# Substitutions in a nanobody designed against SUMO2

The target was small ubiquitin-related modifier 2 (SUMO2), a protein that cells attach to other proteins to regulate them. The site lay where a β-strand runs alongside a helix, with hydrophobic residues between the two and mostly basic residues around them.

Target sequence: MADEKPKEGVKTENNDHINLKVAGQDGSVVQFKIKRHTPLSKLMKAYCERQGLSMRQIRFRFDGQPINETDTPAQVKLHCLRKLSYVYRSQ

Starting nanobody sequence: QVQLQESGGGLVQAGGSLRLSCKASGIFSDDVLITWYRQAPGKERELVALIEDDTIEYTVDSVKGRFTISRDNVQNTVYLEMNNLKPEDTAVYYCNARDEDSGKHYWGQGTQVTVSS

Predicted starting complex, target first:
Amino acid sequence: MADEKPKEGVKTENNDHINLKVAGQDGSVVQFKIKRHTPLSKLMKAYCERQGLSMRQIRFRFDGQPINETDTPAQVKLHCLRKLSYVYRSQ
Amino acid sequence: QVQLQESGGGLVQAGGSLRLSCKASGIFSDDVLITWYRQAPGKERELVALIEDDTIEYTVDSVKGRFTISRDNVQNTVYLEMNNLKPEDTAVYYCNARDEDSGKHYWGQGTQVTVSS
């Protein structure tokens, strides 16, 4: 009989979370726990709910570059504790 | 057509723990954002924690490390595990669901949490 490996509650192959920060226009920083393959539109939605903002009013940026709503942390190589920002879409 | 029901509130001594449940009925998309709010007497309703699917979680700084939000997709239930409770956590706790398609918010009726010193 094959011996079973010890079960560790954290050894799921798809349980790859990181903590990302979102910087507000007022200098505040909000931190979210997110899976690496989650579309960043879900982060934007959660952030807007937290802040009382409209998703139509803002666009997320990383390192000053706009990011697409369908991008994931893995695709844009976001690491834990990296900081996103946003700008208003008035332009 | 969407209904939310909170449960698990009660009276507890400071330092104690409670687990709140938010059971959703009526089906919306897998992308539903569930949020816990609380409202103390004489204060405005404030956000405490949120979860979207099992992919995004957030908890406000004032309760970080003490409150944990989680979701059971089989039971269609979101939990708020509250540890090391303080008198300032006394409030009616509400869960809220946002339907992605309509943009509407749905509220439960709330569950009272009272923390005595």

On the target, the strand spanned V30 to K35, with H17 nearby. T38 lay in a loop, and the helix supplied K42, L43, K45, A46, E49 and R50. The binder was a 117-residue nanobody, numbered sequentially rather than by an antibody scheme.

All structures and binding outcomes here were computationally predicted, and none was measured in an assay. Each trial was built on and compared with the working design, meaning the best design up to that point.

## 1. R98→K

Binder R98, in CDR3, formed a salt bridge with E49 on the target helix. R98→K was predicted to be neutral for binding. Lysine made the same bridge, suggesting that either positive side chain could serve this acidic partner. The starting nanobody remained the working design.

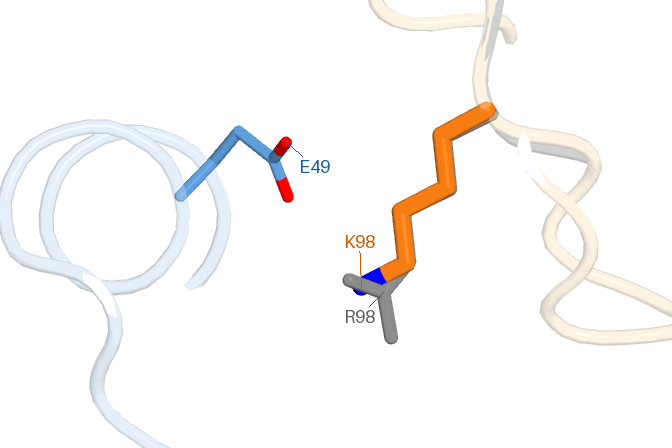
R98→K is shown beside target E49, with the old side chain gray, the new one orange and target residues blue, as in all close-ups. Each close-up shows one of several predicted models, with close polar atoms joined by dashes; the text goes by what most predictions agree on, which may be fewer bonds.

## 2. D54→Q/E57→D

In CDR2, binder D54 formed a salt bridge with target K35, while E57 lay against target K33 and shared a backbone hydrogen bond with it. The binder carrying D54→Q/E57→D underperformed the working design in predicted binding. It could not be placed reliably on the target, so its contacts were unknown. Removing the charge opposite K35 was a plausible cause, but the trial could not separate this from the shortening of residue 57. The pair was dropped.

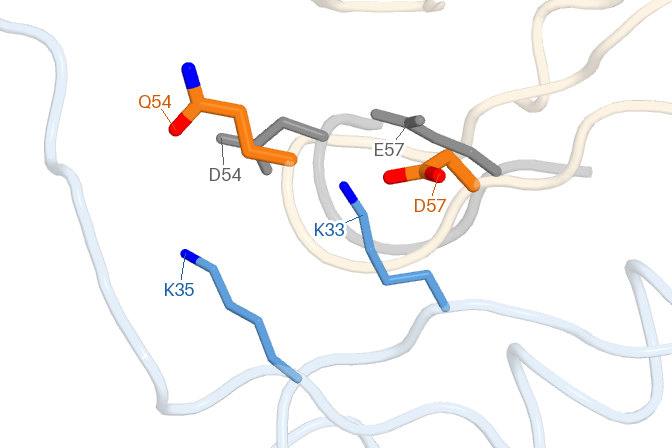
D54→Q/E57→D is shown with target K33 and K35.

## 3. E52→L

Binder E52, also in CDR2, rested against target K42 without forming a salt bridge. Against the target, E52→L made for a better binder in the prediction. Leucine kept the contact with K42 and also reached target K45. Lysine carries its charge at the end of a long hydrocarbon stem, and a nonpolar side chain probably suited those stems better than an unpaired carboxylate. L52 entered the working design.

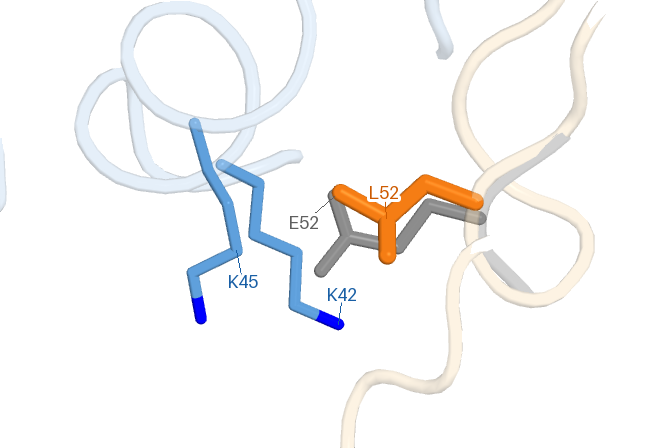
E52→L is shown with target K42 and K45.

## 4. E57→D

This trial shortened binder E57, which touched target K33 and bonded to its backbone. E57→D was neutral for predicted binding. Aspartate preserved those interactions and added a salt bridge to K33, perhaps too exposed to water to contribute much. The result pointed to D54→Q as the likelier liability in trial 2, although that trial had lacked L52. The working design kept E57.

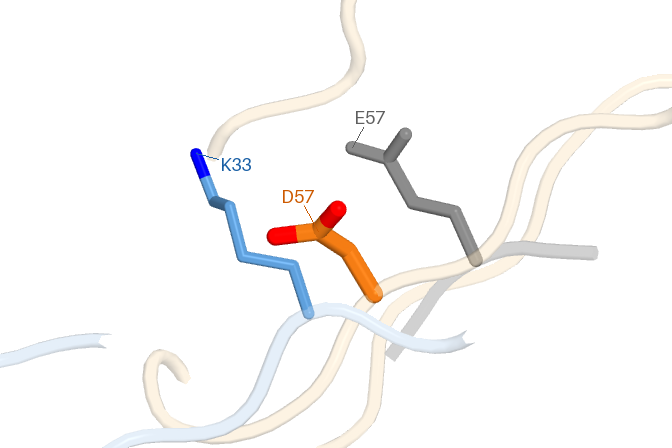
E57→D is shown with target K33.

## 5. D53→I/D54→Y

The neighboring binder residues D53 and D54 formed salt bridges with target K42 and K35, respectively. The variant carrying D53→I/D54→Y fell far short of the working design in modelled binding. No dependable pose emerged. Exchanging both acids for larger, uncharged residues probably left the lysines without partners, though the loss could not be apportioned between the positions. Both aspartates were retained.

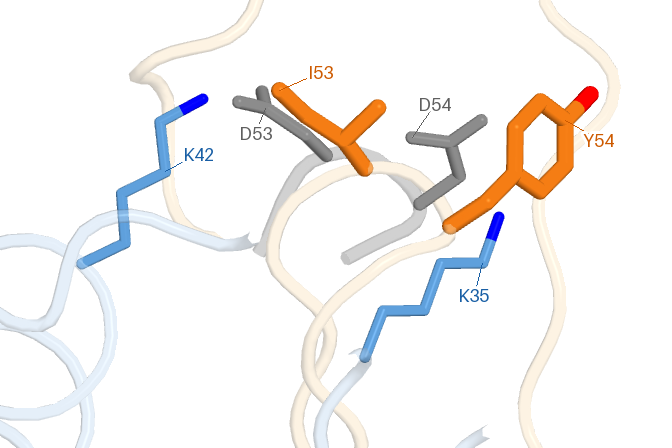
D53→I/D54→Y is shown with target K35 and K42.

## 6. E100→K

Binder E100, in CDR3, lay against target K45, although their salt bridge in the starting nanobody was absent from the working design. E100→K made for an essentially unchanged binder, as computed. The new lysine only grazed K45. Tolerance of a charge reversal suggested a peripheral position, where a flexible side chain could turn away from a like charge. E100 stayed.

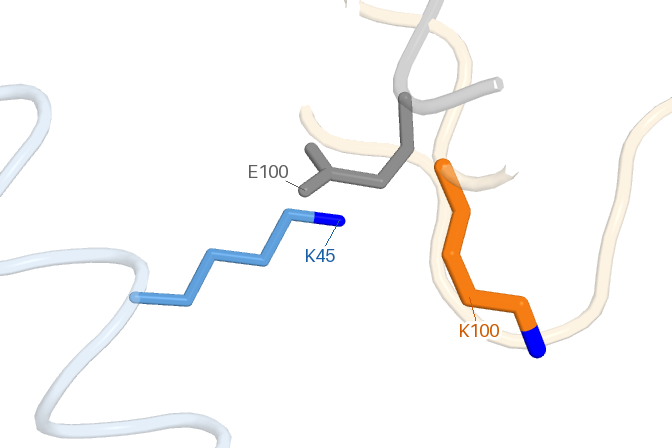
E100→K is shown with target K45.

## 7. D54→W

Binder D54, the salt-bridge partner of target K35, was next replaced on its own. D54→W was predicted to be unfavorable for binding. Tryptophan lay against K35, and binder T55 gained a contact with the same lysine, but the bridge was gone. Added surface contact apparently could not replace charge pairing here, consistent with the earlier variants that lacked D54. The substitution was discarded.

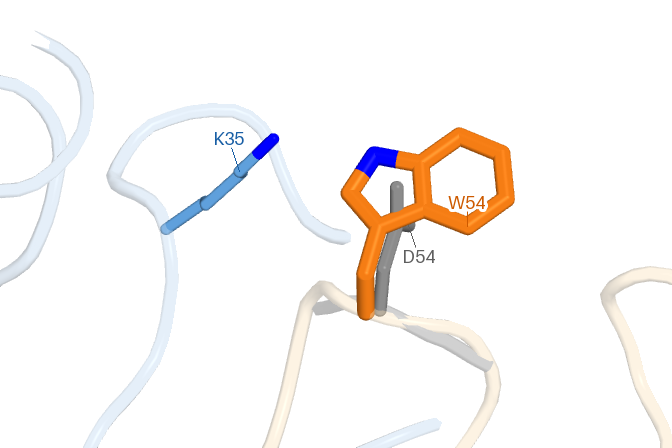
D54→W is shown with target K35.

## 8. Y58→H

Binder Y58, in CDR2, sat against target V30, F32 and R50 and formed a hydrogen bond with R50. The binder carrying Y58→H outperformed the working design in predicted binding. Histidine retained all these interactions and added a hydrogen bond to the backbone of target Q31, while binder E100 lost contact with target K45. The smaller ring, whose nitrogens can donate or accept hydrogen bonds, seemed better matched to the edge of the target strand. H58 joined L52 in the working design.

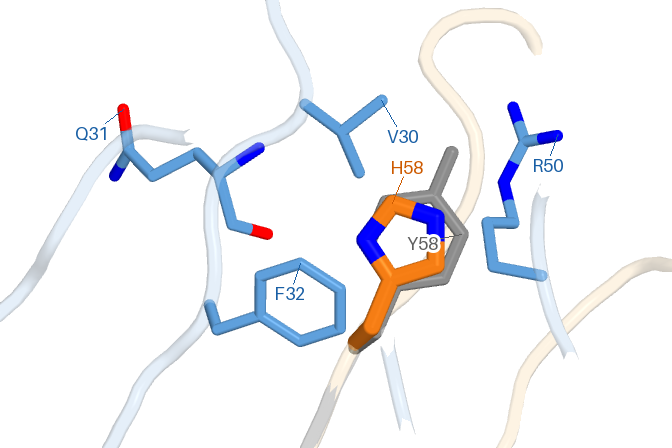
Y58→H is shown with target V30, Q31, F32 and R50.

## 9. I56→V/E57→M

Binder I56 reached between strand and helix, touching target F32, I34, T38, K42 and L43. Its neighbor E57 still met target K33 through both packing and a backbone hydrogen bond. Together, I56→V/E57→M made for a better predicted binder.

Valine gave up T38, kept the other contacts and gained target A46, while methionine preserved the interactions with K33. The smaller branched residue may have settled more comfortably into the hydrophobic groove, or methionine may have suited the stem of K33. Neither was tested alone, so the credit belonged to the pair, and both were carried forward.

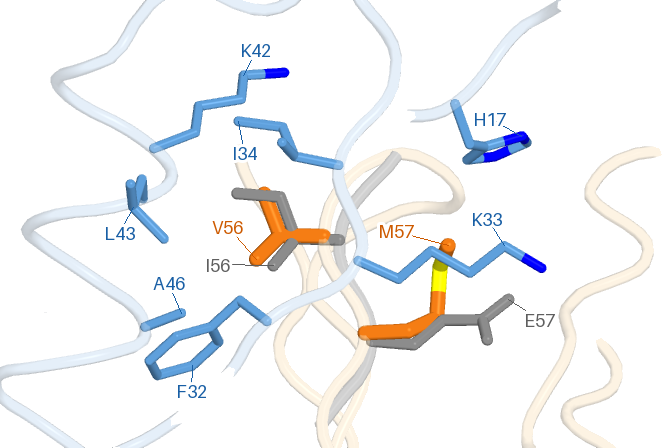
I56→V/E57→M is shown with target H17, F32, K33, I34, K42, L43 and A46.

## 10. M57→Y

Binder M57 lay along target K33, with their backbones hydrogen-bonded. M57→Y was computed to be neutral for binding. Tyrosine maintained both interactions, although binder L52 no longer touched target K45. Acidic, aliphatic and aromatic residues had now all supported the backbone bond, suggesting that this position worked largely through its main chain. The working design kept M57.

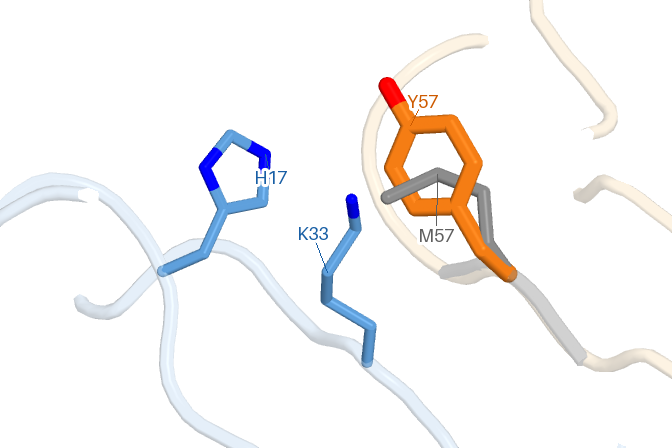
M57→Y is shown with target H17 and K33.

## 11. F28→S

Binder F28, in CDR1, had no persistent contact with the target. The variant carrying F28→S matched the working design in predicted binding. Serine also stayed clear of the interface, which probably explained why so large a change in size and polarity had little effect. It was not adopted.

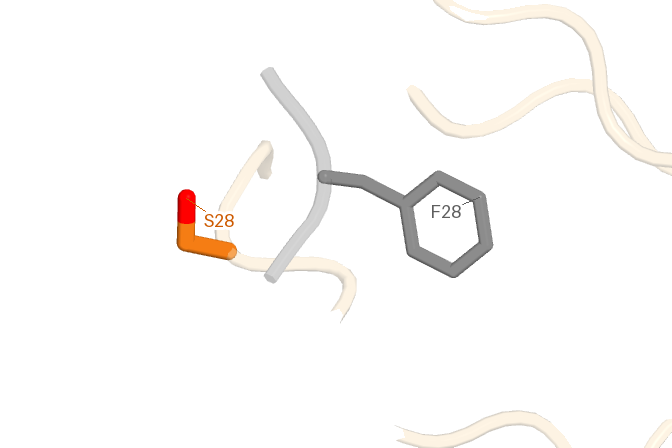
F28→S is shown, with no target residue near enough to draw.

## 12. L50→A

Binder L50, in CDR2, pressed against R50 on the target helix. L50→A made for a far worse binder in the prediction. The variant had no reliable placement on the target. Cutting leucine back to a methyl group may have left a gap beside the arginine or removed support for neighboring CDR2 residues, but no contacts were available to confirm either idea. L50 was retained.

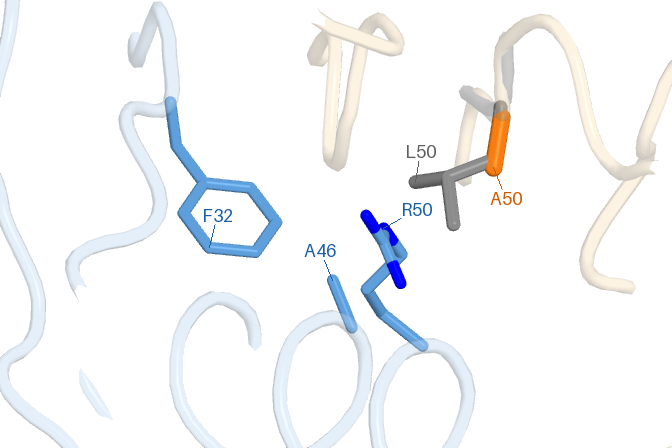
L50→A is shown with target F32, A46 and R50, with the variant superimposed on the earlier design's pose.

## 13. D53→Q/T55→V

Binder D53 paired with the charge of target K42, while T55 touched target T38 and formed a backbone hydrogen bond with target K35. D53→Q/T55→V was predicted to be strongly unfavorable for binding. The pose was too uncertain to interpret. As in trial 5, the acid facing K42 had been removed, a likely cost, but the loss of the threonine hydroxyl could also have mattered. Neither substitution was kept.

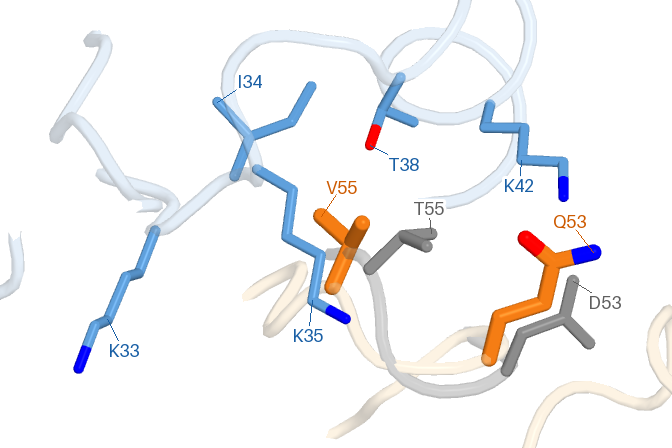
D53→Q/T55→V is shown with target K33, I34, K35, T38 and K42, with the variant overlaid on the earlier design's pose.

## 14. R98→K

Binder R98 still formed its salt bridge with target E49, now in a design containing L52, V56, M57 and H58. With R98→K, the binder matched the working design in modelled binding. Lysine kept the bridge and also rested against E49, while binder V56 lost contact with target A46. As in trial 1, the two basic residues appeared interchangeable, and R98 stayed.

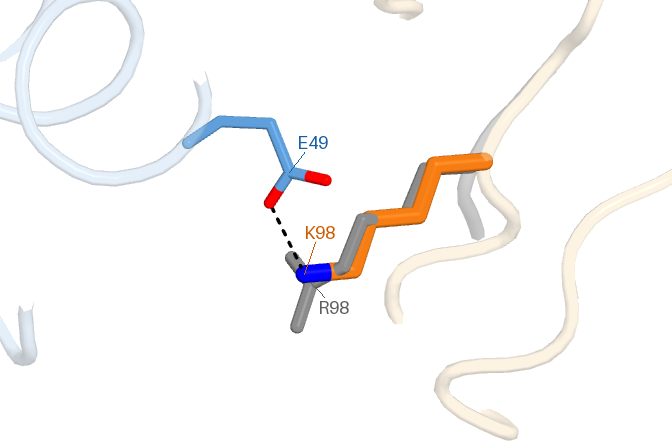
R98→K is shown with target E49.

## 15. D31→W/D54→S

Binder D31, in CDR1, formed salt bridges with target K42 and K45 and lay against the latter, while D54 paired with target K35. D31→W/D54→S made for a much poorer predicted binder. Tryptophan found no lasting target contact, serine only brushed target H17 and K35, and binder V56 lost its contact with target A46. Removing charge pairs on both the helix and the strand was the likely cause, although the share due to D31→W was unknown. The pair was rejected.

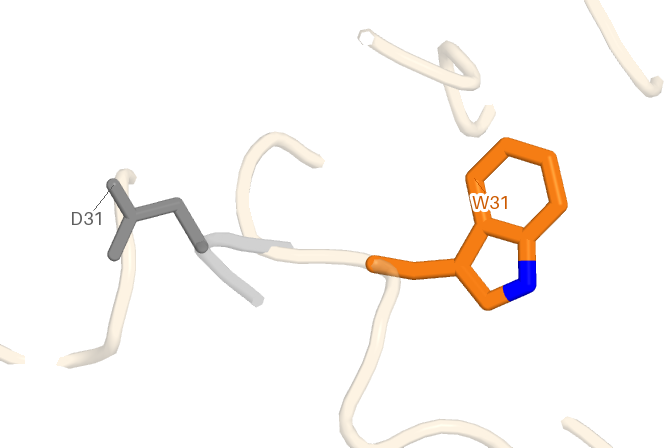
D31→W is shown with the old binder superimposed on the new pose and no target residue near enough to draw.

## 16. H58→Y

Binder H58 touched target V30, F32 and R50, with hydrogen bonds to R50 and the Q31 backbone. H58→Y, which restored the original residue, was strongly unfavorable for predicted binding.

Tyrosine kept the other interactions but lost the bond to Q31, and the binder shifted on the target. Binder Y37 gained a hydrogen bond to target E49, L47 met E49, and L50 moved from target R50 to A46. Binder D31 lost its salt bridge to target K45, and L52 lost contact with that lysine. The larger ring may have been harder to accommodate alongside V56 and M57. The result agreed with trial 8, and H58 was retained.

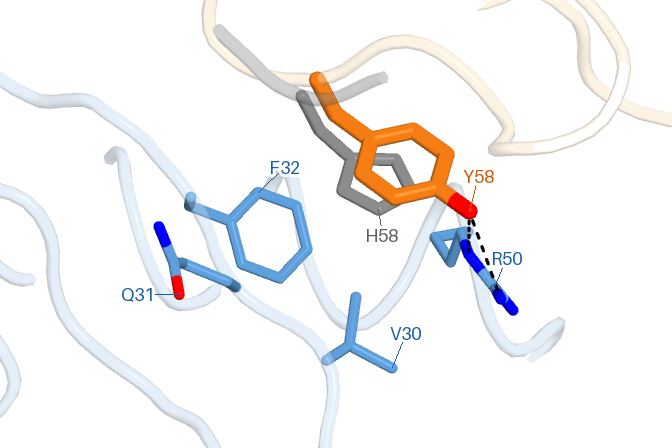
H58→Y is shown with target V30, Q31, F32 and R50.

## The final design

The best design overall, reached in trial 9, carried E52→L/I56→V/E57→M/Y58→H, all in CDR2. It was predicted to bind far better than the starting nanobody, with moderate confidence in the modelled interface.

Final nanobody sequence: QVQLQESGGGLVQAGGSLRLSCKASGIFSDDVLITWYRQAPGKERELVALILDDTVMHTVDSVKGRFTISRDNVQNTVYLEMNNLKPEDTAVYYCNARDEDSGKHYWGQGTQVTVSS

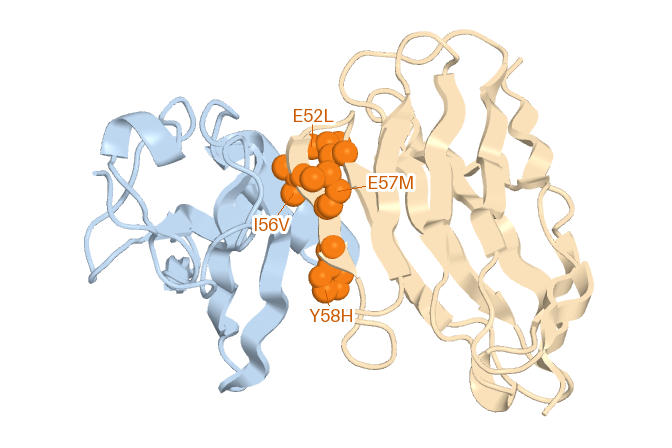
The final complex is shown with the target pale blue, the binder pale orange and the side chains that differ from the start as orange spheres.

## What the predictions favored against SUMO2

CDR2 carried most of the interface, with the backbones of binder residues 55 and 57 bonded to the target strand at K35 and K33. The predictions favored histidine at binder position 58, where it reached the target Q31 backbone, and leucines at 50 and 52, against the target's R50 and helix lysines. A small, branched hydrophobic residue at 56 suited the groove lined by target F32, I34, L43 and A46, although valine's advantage was seen only together with M57.

Around this core, the predictions favored acids facing the target lysines. The evidence was clearest for binder D54 opposite target K35, since D31 and D53, facing K42 and in D31's case K45, were changed only in pairs. Either arginine or lysine at binder position 98 served target E49, and positions 28, 57 and 100 tolerated the alternatives tried. The changes to avoid, on these predictions, were replacing the interface aspartates with uncharged residues, shrinking binder L50 to alanine and returning position 58 to tyrosine.